Researcher: The target is a zinc-ribbon domain-containing protein.

Target sequence: MSYRPIISNVEEASNNEKDGLYEFIFYLADGTECRTFYNRYPEWKMTNITRLQKTPCPVCRKDFICRCMESFRDNLQQQVIDNEWLEKAIVK

Starting antibody Fv, with each chain numbered sequentially: VH: QVQLQESGAELVRPGASVKLSCKASGYISTSLNSNWVKQRPGQGLEWIGNIRLYNDETNYNQKFKDKATLTVDKSSNTAYIQLSSPTSEDSAVYYCTRRYNSVDYWGQGTTLTVSA VL: DIQLTQSPALMSASPGEKVTMTCSASSSVKAIYWYQQKPRSSPKPWIYLTSKLQSGVPARFSGSGSGTSYSLTISSMEAEDAATYYCQQRDVFPRTFGGGTKLELK

Backbone model:
């Protein structure tokens, strides 16, 4: 598989700032949406990712739950670090 | 606390390649990027490029792609910029910068003077 | 590339005056970062994520904006605020800076 996700936008879905727990929606350039789960203490760490079932999976093409996006966690995290996606989502 | 220590001022003749360094201390994450910024006397700031510490990936400003080469030595936590074939246009202060925990850290700058 | 245009390039203000300078982006960005630079010194991070003040920055400074239009405001000018201010975008590579606004004490 040569799938390469590209983050086009990130929105904050929920937070518990006291405990450093955050959820975001990642919008990918191909229309895929993912919910991501983060800890922030002291750095941002993605703890989980699930694809939202609004569109078929870009890897397996299934329209039901799958775990394909878990393979791209590190790639997505690098994009987050490069462009400060999480910080920008929180500030809005 | 993160500190960025840049190498000392350099005076070079035209065409003599030069390599500037930036050592980071108090730094524990390999997911960060080391950036380089140029400022000519009395001029604004230009982003040259960055290099990722964990895999050596680079992003260059196209203006500097044939001028600058960015490298990193992970064992010493030191980033480098090498300038090929320097001319008077390369006389400037060169800053290294990194981000850690939402804070932007800047070195003190290295003055490069390319003699006529 | 996203070009940032700062206006004015040069301005003066007396102590106590309100100062506003702008940073316009050639295409929409999600945030702008501001730097203060005094002669013979490295740029200092000043405002991050458009509106958040770096530690140690006086409360008289503020940042605002969205899309393509951003500003830095000093509510009441002080002598120590005389400096050159640069804006930066970090949405895309290459990272780009504005040309700077030099703020002088009148």

Modeller: The structures are modelled, so every effect on binding is a prediction rather than a measurement.

Researcher: What happens with tryptophan in place of light Arg90 and isoleucine in place of light Arg95, both in CDR-L3?

Modeller: The mutant is predicted to bind much worse than the parent, our starting design. Arg90 forms a salt bridge with target Glu84, while Arg95 hydrogen-bonds to target Asn83 and the Asp82 backbone. The mutant has no reliable placement. Removing positive charge beside an acidic patch probably hurts, though the changes cannot be judged separately.

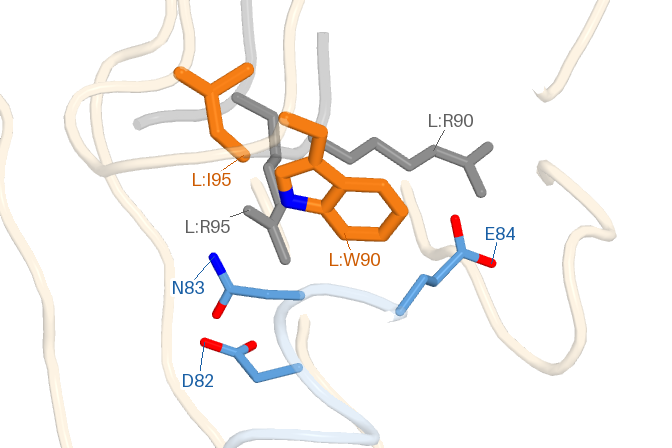
Tryptophan in place of light Arg90 and isoleucine in place of light Arg95 near target Asp82, Asn83 and Glu84, with old side chains gray, new ones orange and target residues blue. Only one of the repeated predictions is pictured each time, with dashes for its possible hydrogen bonds; the discussion ignores those that don't recur across predictions.

Researcher: And lysine in place of heavy Arg52, in CDR-H2?

Modeller: That is expected to be a much weaker binder. Arg52 lies against target Gln78 and forms a salt bridge with Asp82 on the same helix. Lysine keeps the charge, yet its docking is uncertain, which suggests that arginine's reach and flat guanidinium group matter.

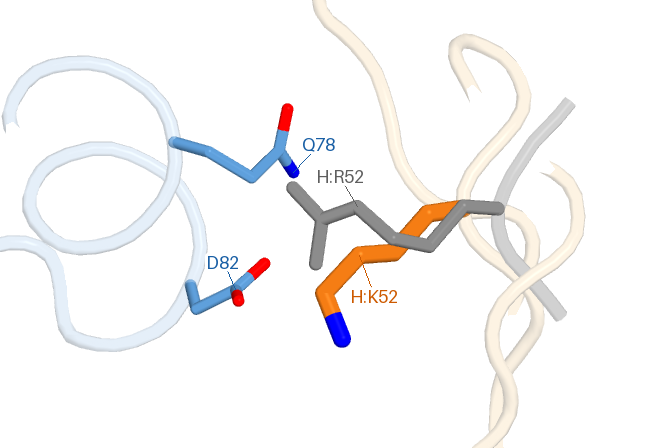
Lysine in place of heavy Arg52, with target Gln78 and Asp82.

Researcher: What about tryptophan in place of light Tyr33, in CDR-L1, with isoleucine in place of light Leu49, in CDR-L2?

Modeller: Predicted binding is far weaker. In the parent, Tyr33 hydrogen-bonds to target Glu84, and Leu49 rests on target Glu87, Lys88 and Val91. No dependable complex emerges for the mutant. Tryptophan is bulkier and lacks the hydroxyl, making it a plausible cause, but isoleucine comes with it.

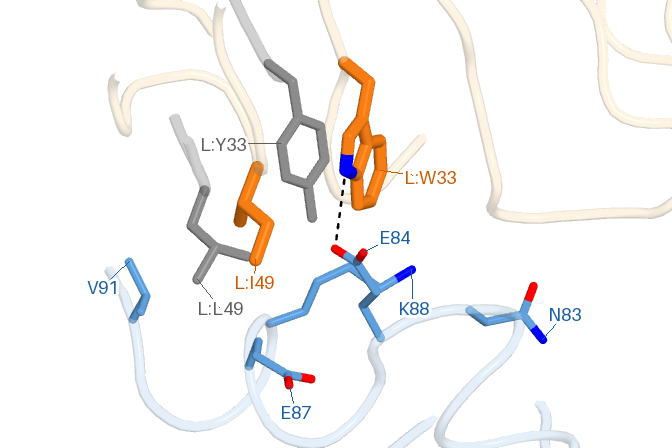
Tryptophan in place of light Tyr33 and isoleucine in place of light Leu49, near target Glu84, Glu87, Lys88 and Val91.

Researcher: Suppose phenylalanine goes in place of both heavy Arg99, in CDR-H3, and light Tyr33.

Modeller: The pair is predicted to bind much worse. Both original residues engage target Glu84, Arg99 through packing and a salt bridge, Tyr33 through a hydrogen bond. Phenylalanine offers neither charge nor a donor, so the carboxylate presumably loses partners. The mutant's position is too uncertain to confirm that.

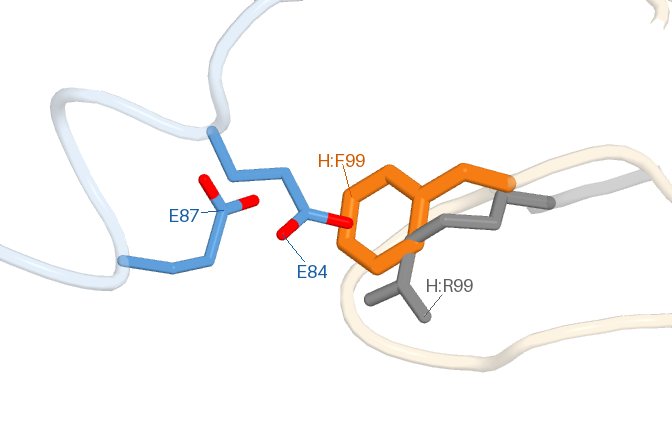
Phenylalanine in place of heavy Arg99, with target Glu84 and Glu87.

Researcher: How does valine in place of light Lys30, in CDR-L1, fare?

Modeller: It is predicted to bind about as well as the parent, which we keep. Lys30 lies against target Trp85 and Lys88, whereas the shorter valine reaches only Lys88. Elsewhere, heavy Asn101 gains a hydrogen bond to the backbone of target Pro42. The lysine's charge seems dispensable.

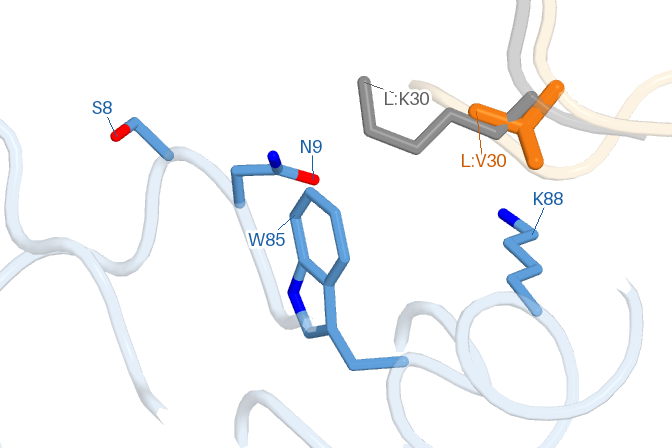
Valine in place of light Lys30, near target Asn9, Trp85 and Lys88.

Researcher: What does histidine in place of light Tyr33 do alone?

Modeller: This mutant is expected to be a weaker binder, and it has no well-defined docking. Histidine can donate a hydrogen bond, but it is shorter than tyrosine and may not reach target Glu84 as the hydroxyl does.

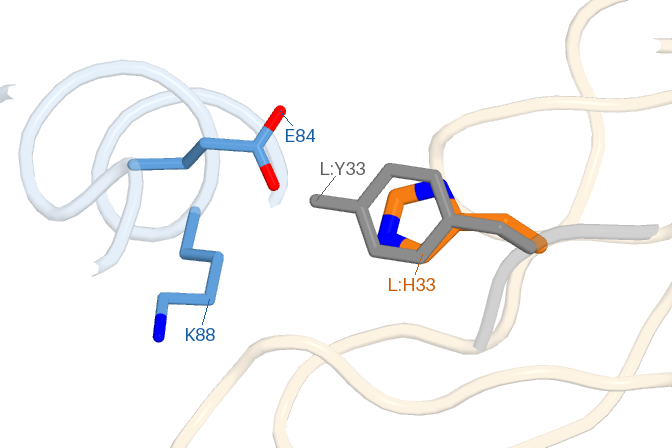
Histidine in place of light Tyr33, with target Glu84 and Lys88.

Researcher: Take aspartate in place of heavy Asn33, in CDR-H1, together with lysine in place of light Arg95.

Modeller: Together they are predicted to bind far more weakly. Asn33 hydrogen-bonds to target Asp82, and Arg95 to that residue's backbone and to Asn83. Aspartate would set one negative charge against another, and lysine offers fewer donors than arginine. Either could be responsible, and the mutant yields no trustworthy complex to inspect.

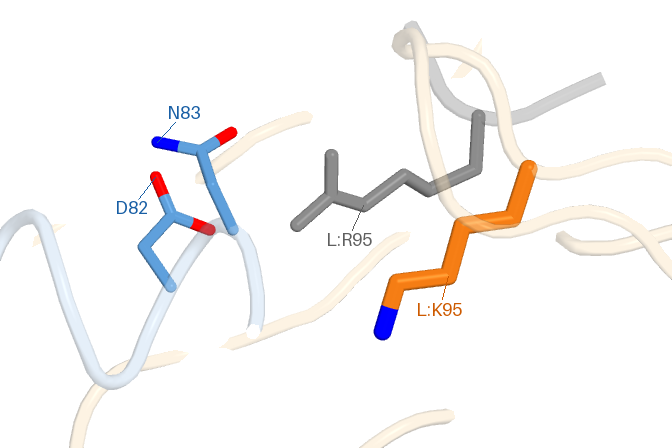
Lysine in place of light Arg95, with target Asp82 and Asn83.

Researcher: What about isoleucine in place of light Leu49, with tyrosine in place of light Phe93, in CDR-L3?

Modeller: This mutant is predicted to bind better and becomes the parent. Isoleucine covers target Glu87, Lys88 and Val91 just as leucine does, while Tyr93 only grazes target Asp82, which phenylalanine rests against. Light Lys30 gains a hydrogen bond to the backbone of target Val10, and light Asp91 now contacts target Trp85. Neither change can take sole credit, but isoleucine's acceptability here casts more suspicion on the earlier tryptophan at light 33.

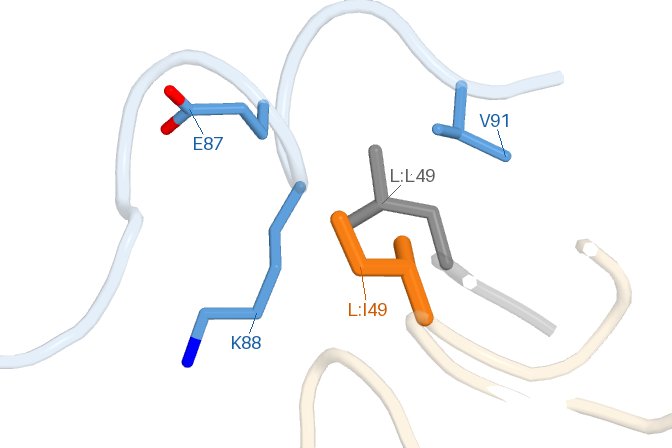
Isoleucine in place of light Leu49, with target Glu87, Lys88 and Val91.

Researcher: And tyrosine in place of heavy Leu32, in CDR-H1?

Modeller: It is expected to be a stronger binder, so it is carried forward. Leucine has no lasting contact with the target, whereas the larger ring reaches target Ile81, plausibly burying hydrophobic surface. In the heavy chain, Arg99 gains a hydrogen bond to the Ile81 backbone, Asn101 bonds to the backbone of target Pro42, and Tyr100 settles against target Glu43. The light chain's recent contacts with Val10 and Trp85 disappear.

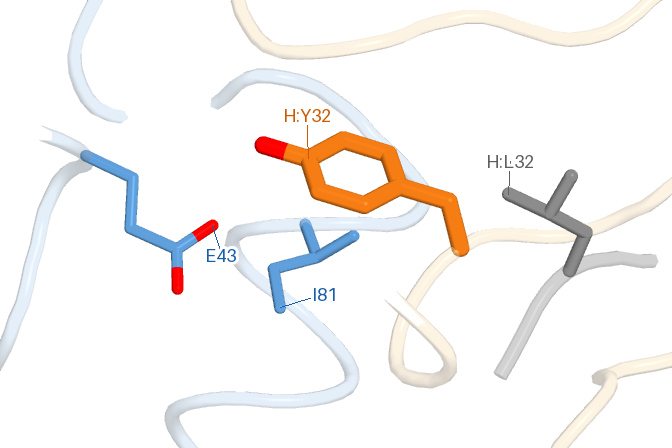
Tyrosine in place of heavy Leu32, with target Glu43 and Ile81.

Researcher: How about glutamate in place of light Asp91, in CDR-L3?

Modeller: The prediction is much weaker binding. Both acids form a salt bridge with target Lys88, so the contacts do not explain the drop. The extra methylene may fit less comfortably or cost more to hold still.

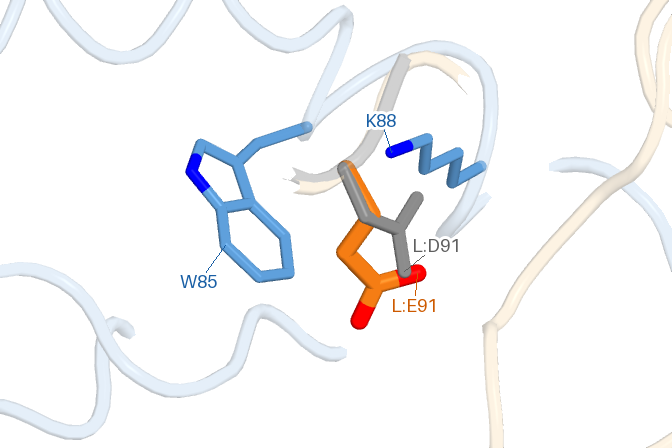
Glutamate in place of light Asp91, with target Trp85 and Lys88.

Researcher: What follows from valine in place of light Ile32, in CDR-L1, with leucine back in place of light Ile49?

Modeller: The mutant is predicted to bind more tightly and takes over as parent. Neither residue at light 32 keeps contact with the target, and leucine meets the same Glu87, Lys88 and Val91 as isoleucine. The contacts leave the gain unexplained. A subtle adjustment of the loops is possible, but I cannot assign it to either change.

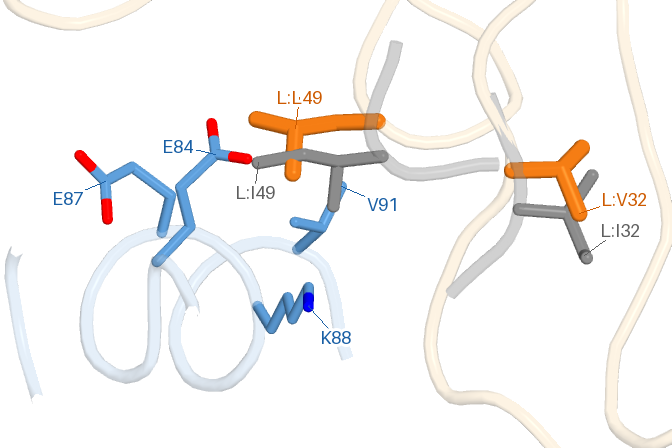
Valine in place of light Ile32 and leucine in place of light Ile49, near target Glu84, Glu87, Lys88 and Val91.

Researcher: Consider serine in place of heavy Tyr100, in CDR-H3.

Modeller: Serine is predicted to bind worse. The tyrosine both lies against target Glu43 and hydrogen-bonds to it, while serine makes no sustained contact. Heavy Asn101 also loses its bond to the backbone of target Pro42. A hydroxyl apparently needs the ring's reach to engage this target loop.

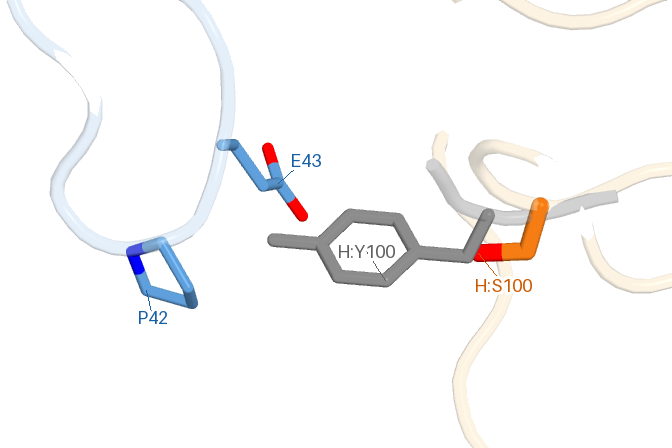
Serine in place of heavy Tyr100, with target Pro42 and Glu43.

Researcher: What does lysine in place of heavy Arg99 give?

Modeller: A much weaker binder is expected. Lysine still lies against target Glu84, but loses arginine's salt bridge to it and the hydrogen bond to the Ile81 backbone. Heavy Tyr54 also gives up its hydrogen bond to target Gln78. Arginine can donate in several directions at once, which probably lets it span partners that lysine cannot.

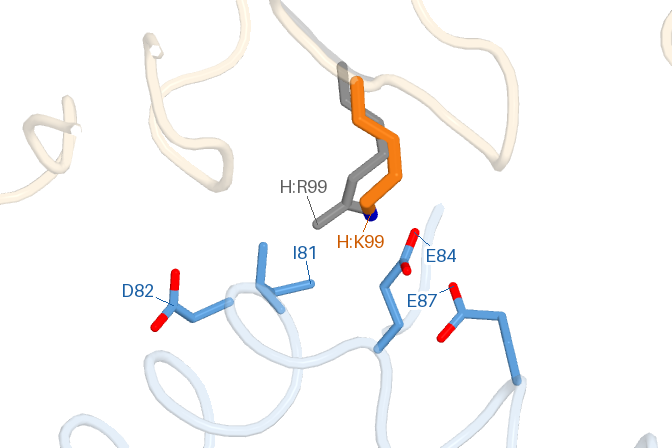
Lysine in place of heavy Arg99, near target Ile81, Asp82 and Glu84.

Researcher: And valine in place of heavy Asn101, in CDR-H3, with alanine in place of light Tyr33?

Modeller: This combination is predicted to bind far worse. The antibody shifts on the target. Valine trades asparagine's contacts with target Pro42 and Glu43 for Trp44, Leu86 and Glu87, and alanine loses tyrosine's hold on target Glu84. Heavy Tyr27 and Tyr100 find new contacts, but heavy Arg99 loses its Ile81 bond and its packing against Glu84, and heavy Tyr54 lets go of Gln78. The new contacts apparently fail to compensate, though the blame cannot be divided.

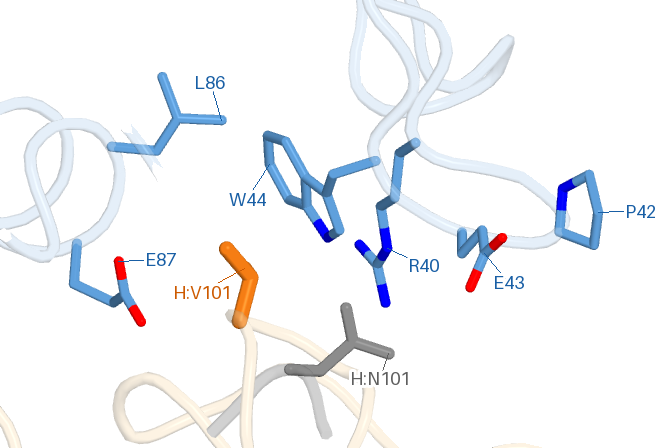
Valine in place of heavy Asn101, near target Pro42, Glu43, Trp44, Leu86 and Glu87.

Researcher: What about phenylalanine in place of heavy Tyr27, in CDR-H1, and asparagine in place of heavy Asp104, in CDR-H3?

Modeller: Binding is predicted to be much weaker. Neither position holds the target before or after. Yet heavy Tyr54 loses its bond to target Gln78, heavy Tyr100 its packing against Glu43, and heavy Asn101 its bond to Pro42. One or both original residues may help shape the binding loops.

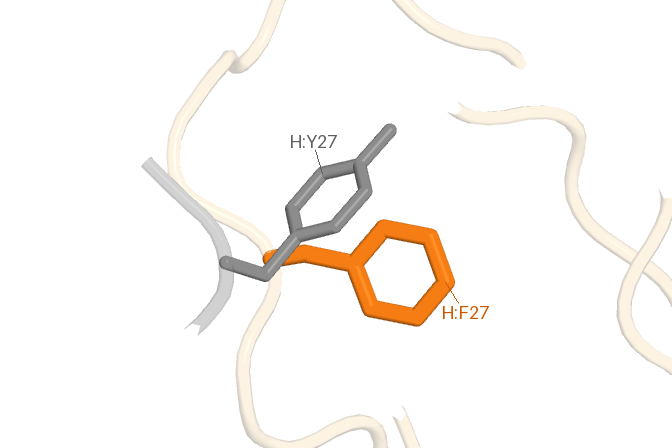
Phenylalanine in place of heavy Tyr27, with no target residue near enough to draw.

Researcher: How does glutamate in place of light Asp91 fare in the current parent?

Modeller: It is expected to be a weaker binder, though by a smaller margin than before. The salt bridge to target Lys88 again survives, so the reason remains unclear. Both backgrounds favor the shorter acid.

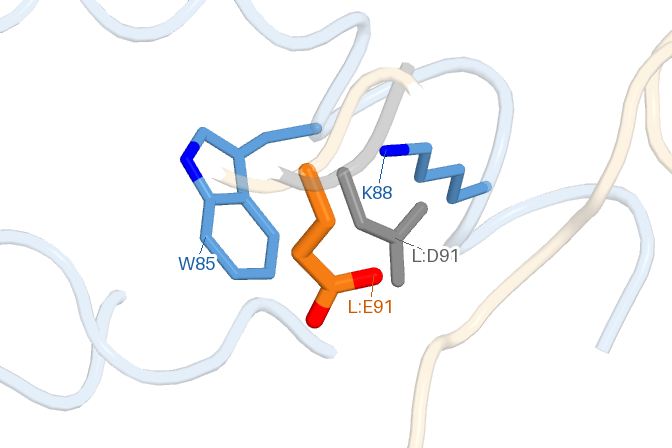
Glutamate in place of light Asp91 in this parent, with target Trp85 and Lys88.

Researcher: And phenylalanine in place of heavy Ser29, in CDR-H1?

Modeller: That mutant is predicted to bind much more weakly. Serine only brushes target Glu43, and with phenylalanine the complex cannot be placed reliably. A large ring may crowd that acidic spot or distort the antibody's loop.

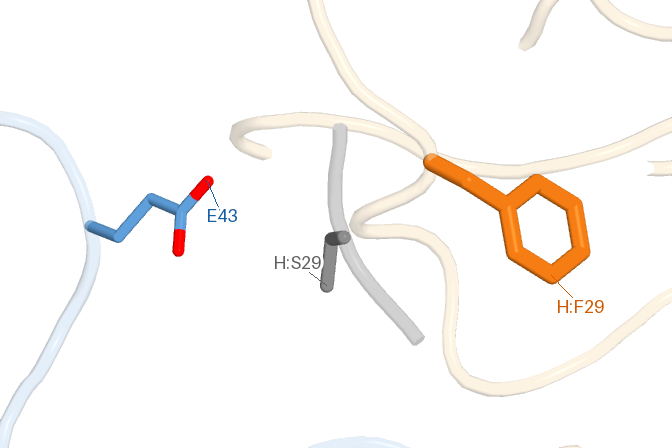
Phenylalanine in place of heavy Ser29, with target Glu43.

Researcher: Which design is best overall?

Modeller: The current parent, with tyrosine in place of heavy Leu32, valine in place of light Ile32 and tyrosine in place of light Phe93. It is predicted to bind far better than the start, with moderate confidence in its interface.

Final sequence: VH: QVQLQESGAELVRPGASVKLSCKASGYISTSYNSNWVKQRPGQGLEWIGNIRLYNDETNYNQKFKDKATLTVDKSSNTAYIQLSSPTSEDSAVYYCTRRYNSVDYWGQGTTLTVSA VL: DIQLTQSPALMSASPGEKVTMTCSASSSVKAVYWYQQKPRSSPKPWIYLTSKLQSGVPARFSGSGSGTSYSLTISSMEAEDAATYYCQQRDVYPRTFGGGTKLELK

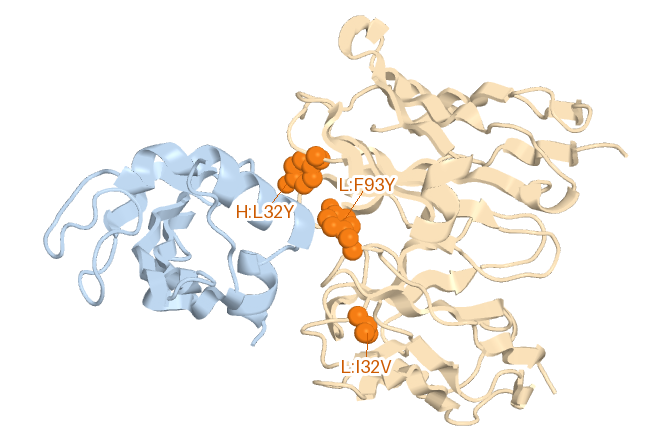
The whole final complex, with the target pale blue, the binder pale orange and side chains that differ from the start as orange spheres.

Researcher: So what does this target want from a binder?

Modeller: The predictions favor arginines and hydrogen-bond donors around the target's acidic stretch from Asp82 to Glu84. Heavy Arg52, heavy Asn33, light Arg95 and now light Tyr93 engage Asp82, while heavy Arg99, light Arg90 and light Tyr33 hold Glu84. They also favor a short acid at light 91 for target Lys88, an aliphatic side chain at light 49 against the helix around Val91, and tyrosines at heavy 32 and heavy 100 to reach target Ile81 and Glu43.

They argue against lysine at heavy 52 or 99, replacing light Tyr33, lengthening light Asp91 and putting a bulky ring at heavy 29. Light 30 looks more forgiving. Keeping the charge is not enough to make a change safe, and residues away from the target, such as heavy Tyr27 and Asp104, deserve caution too.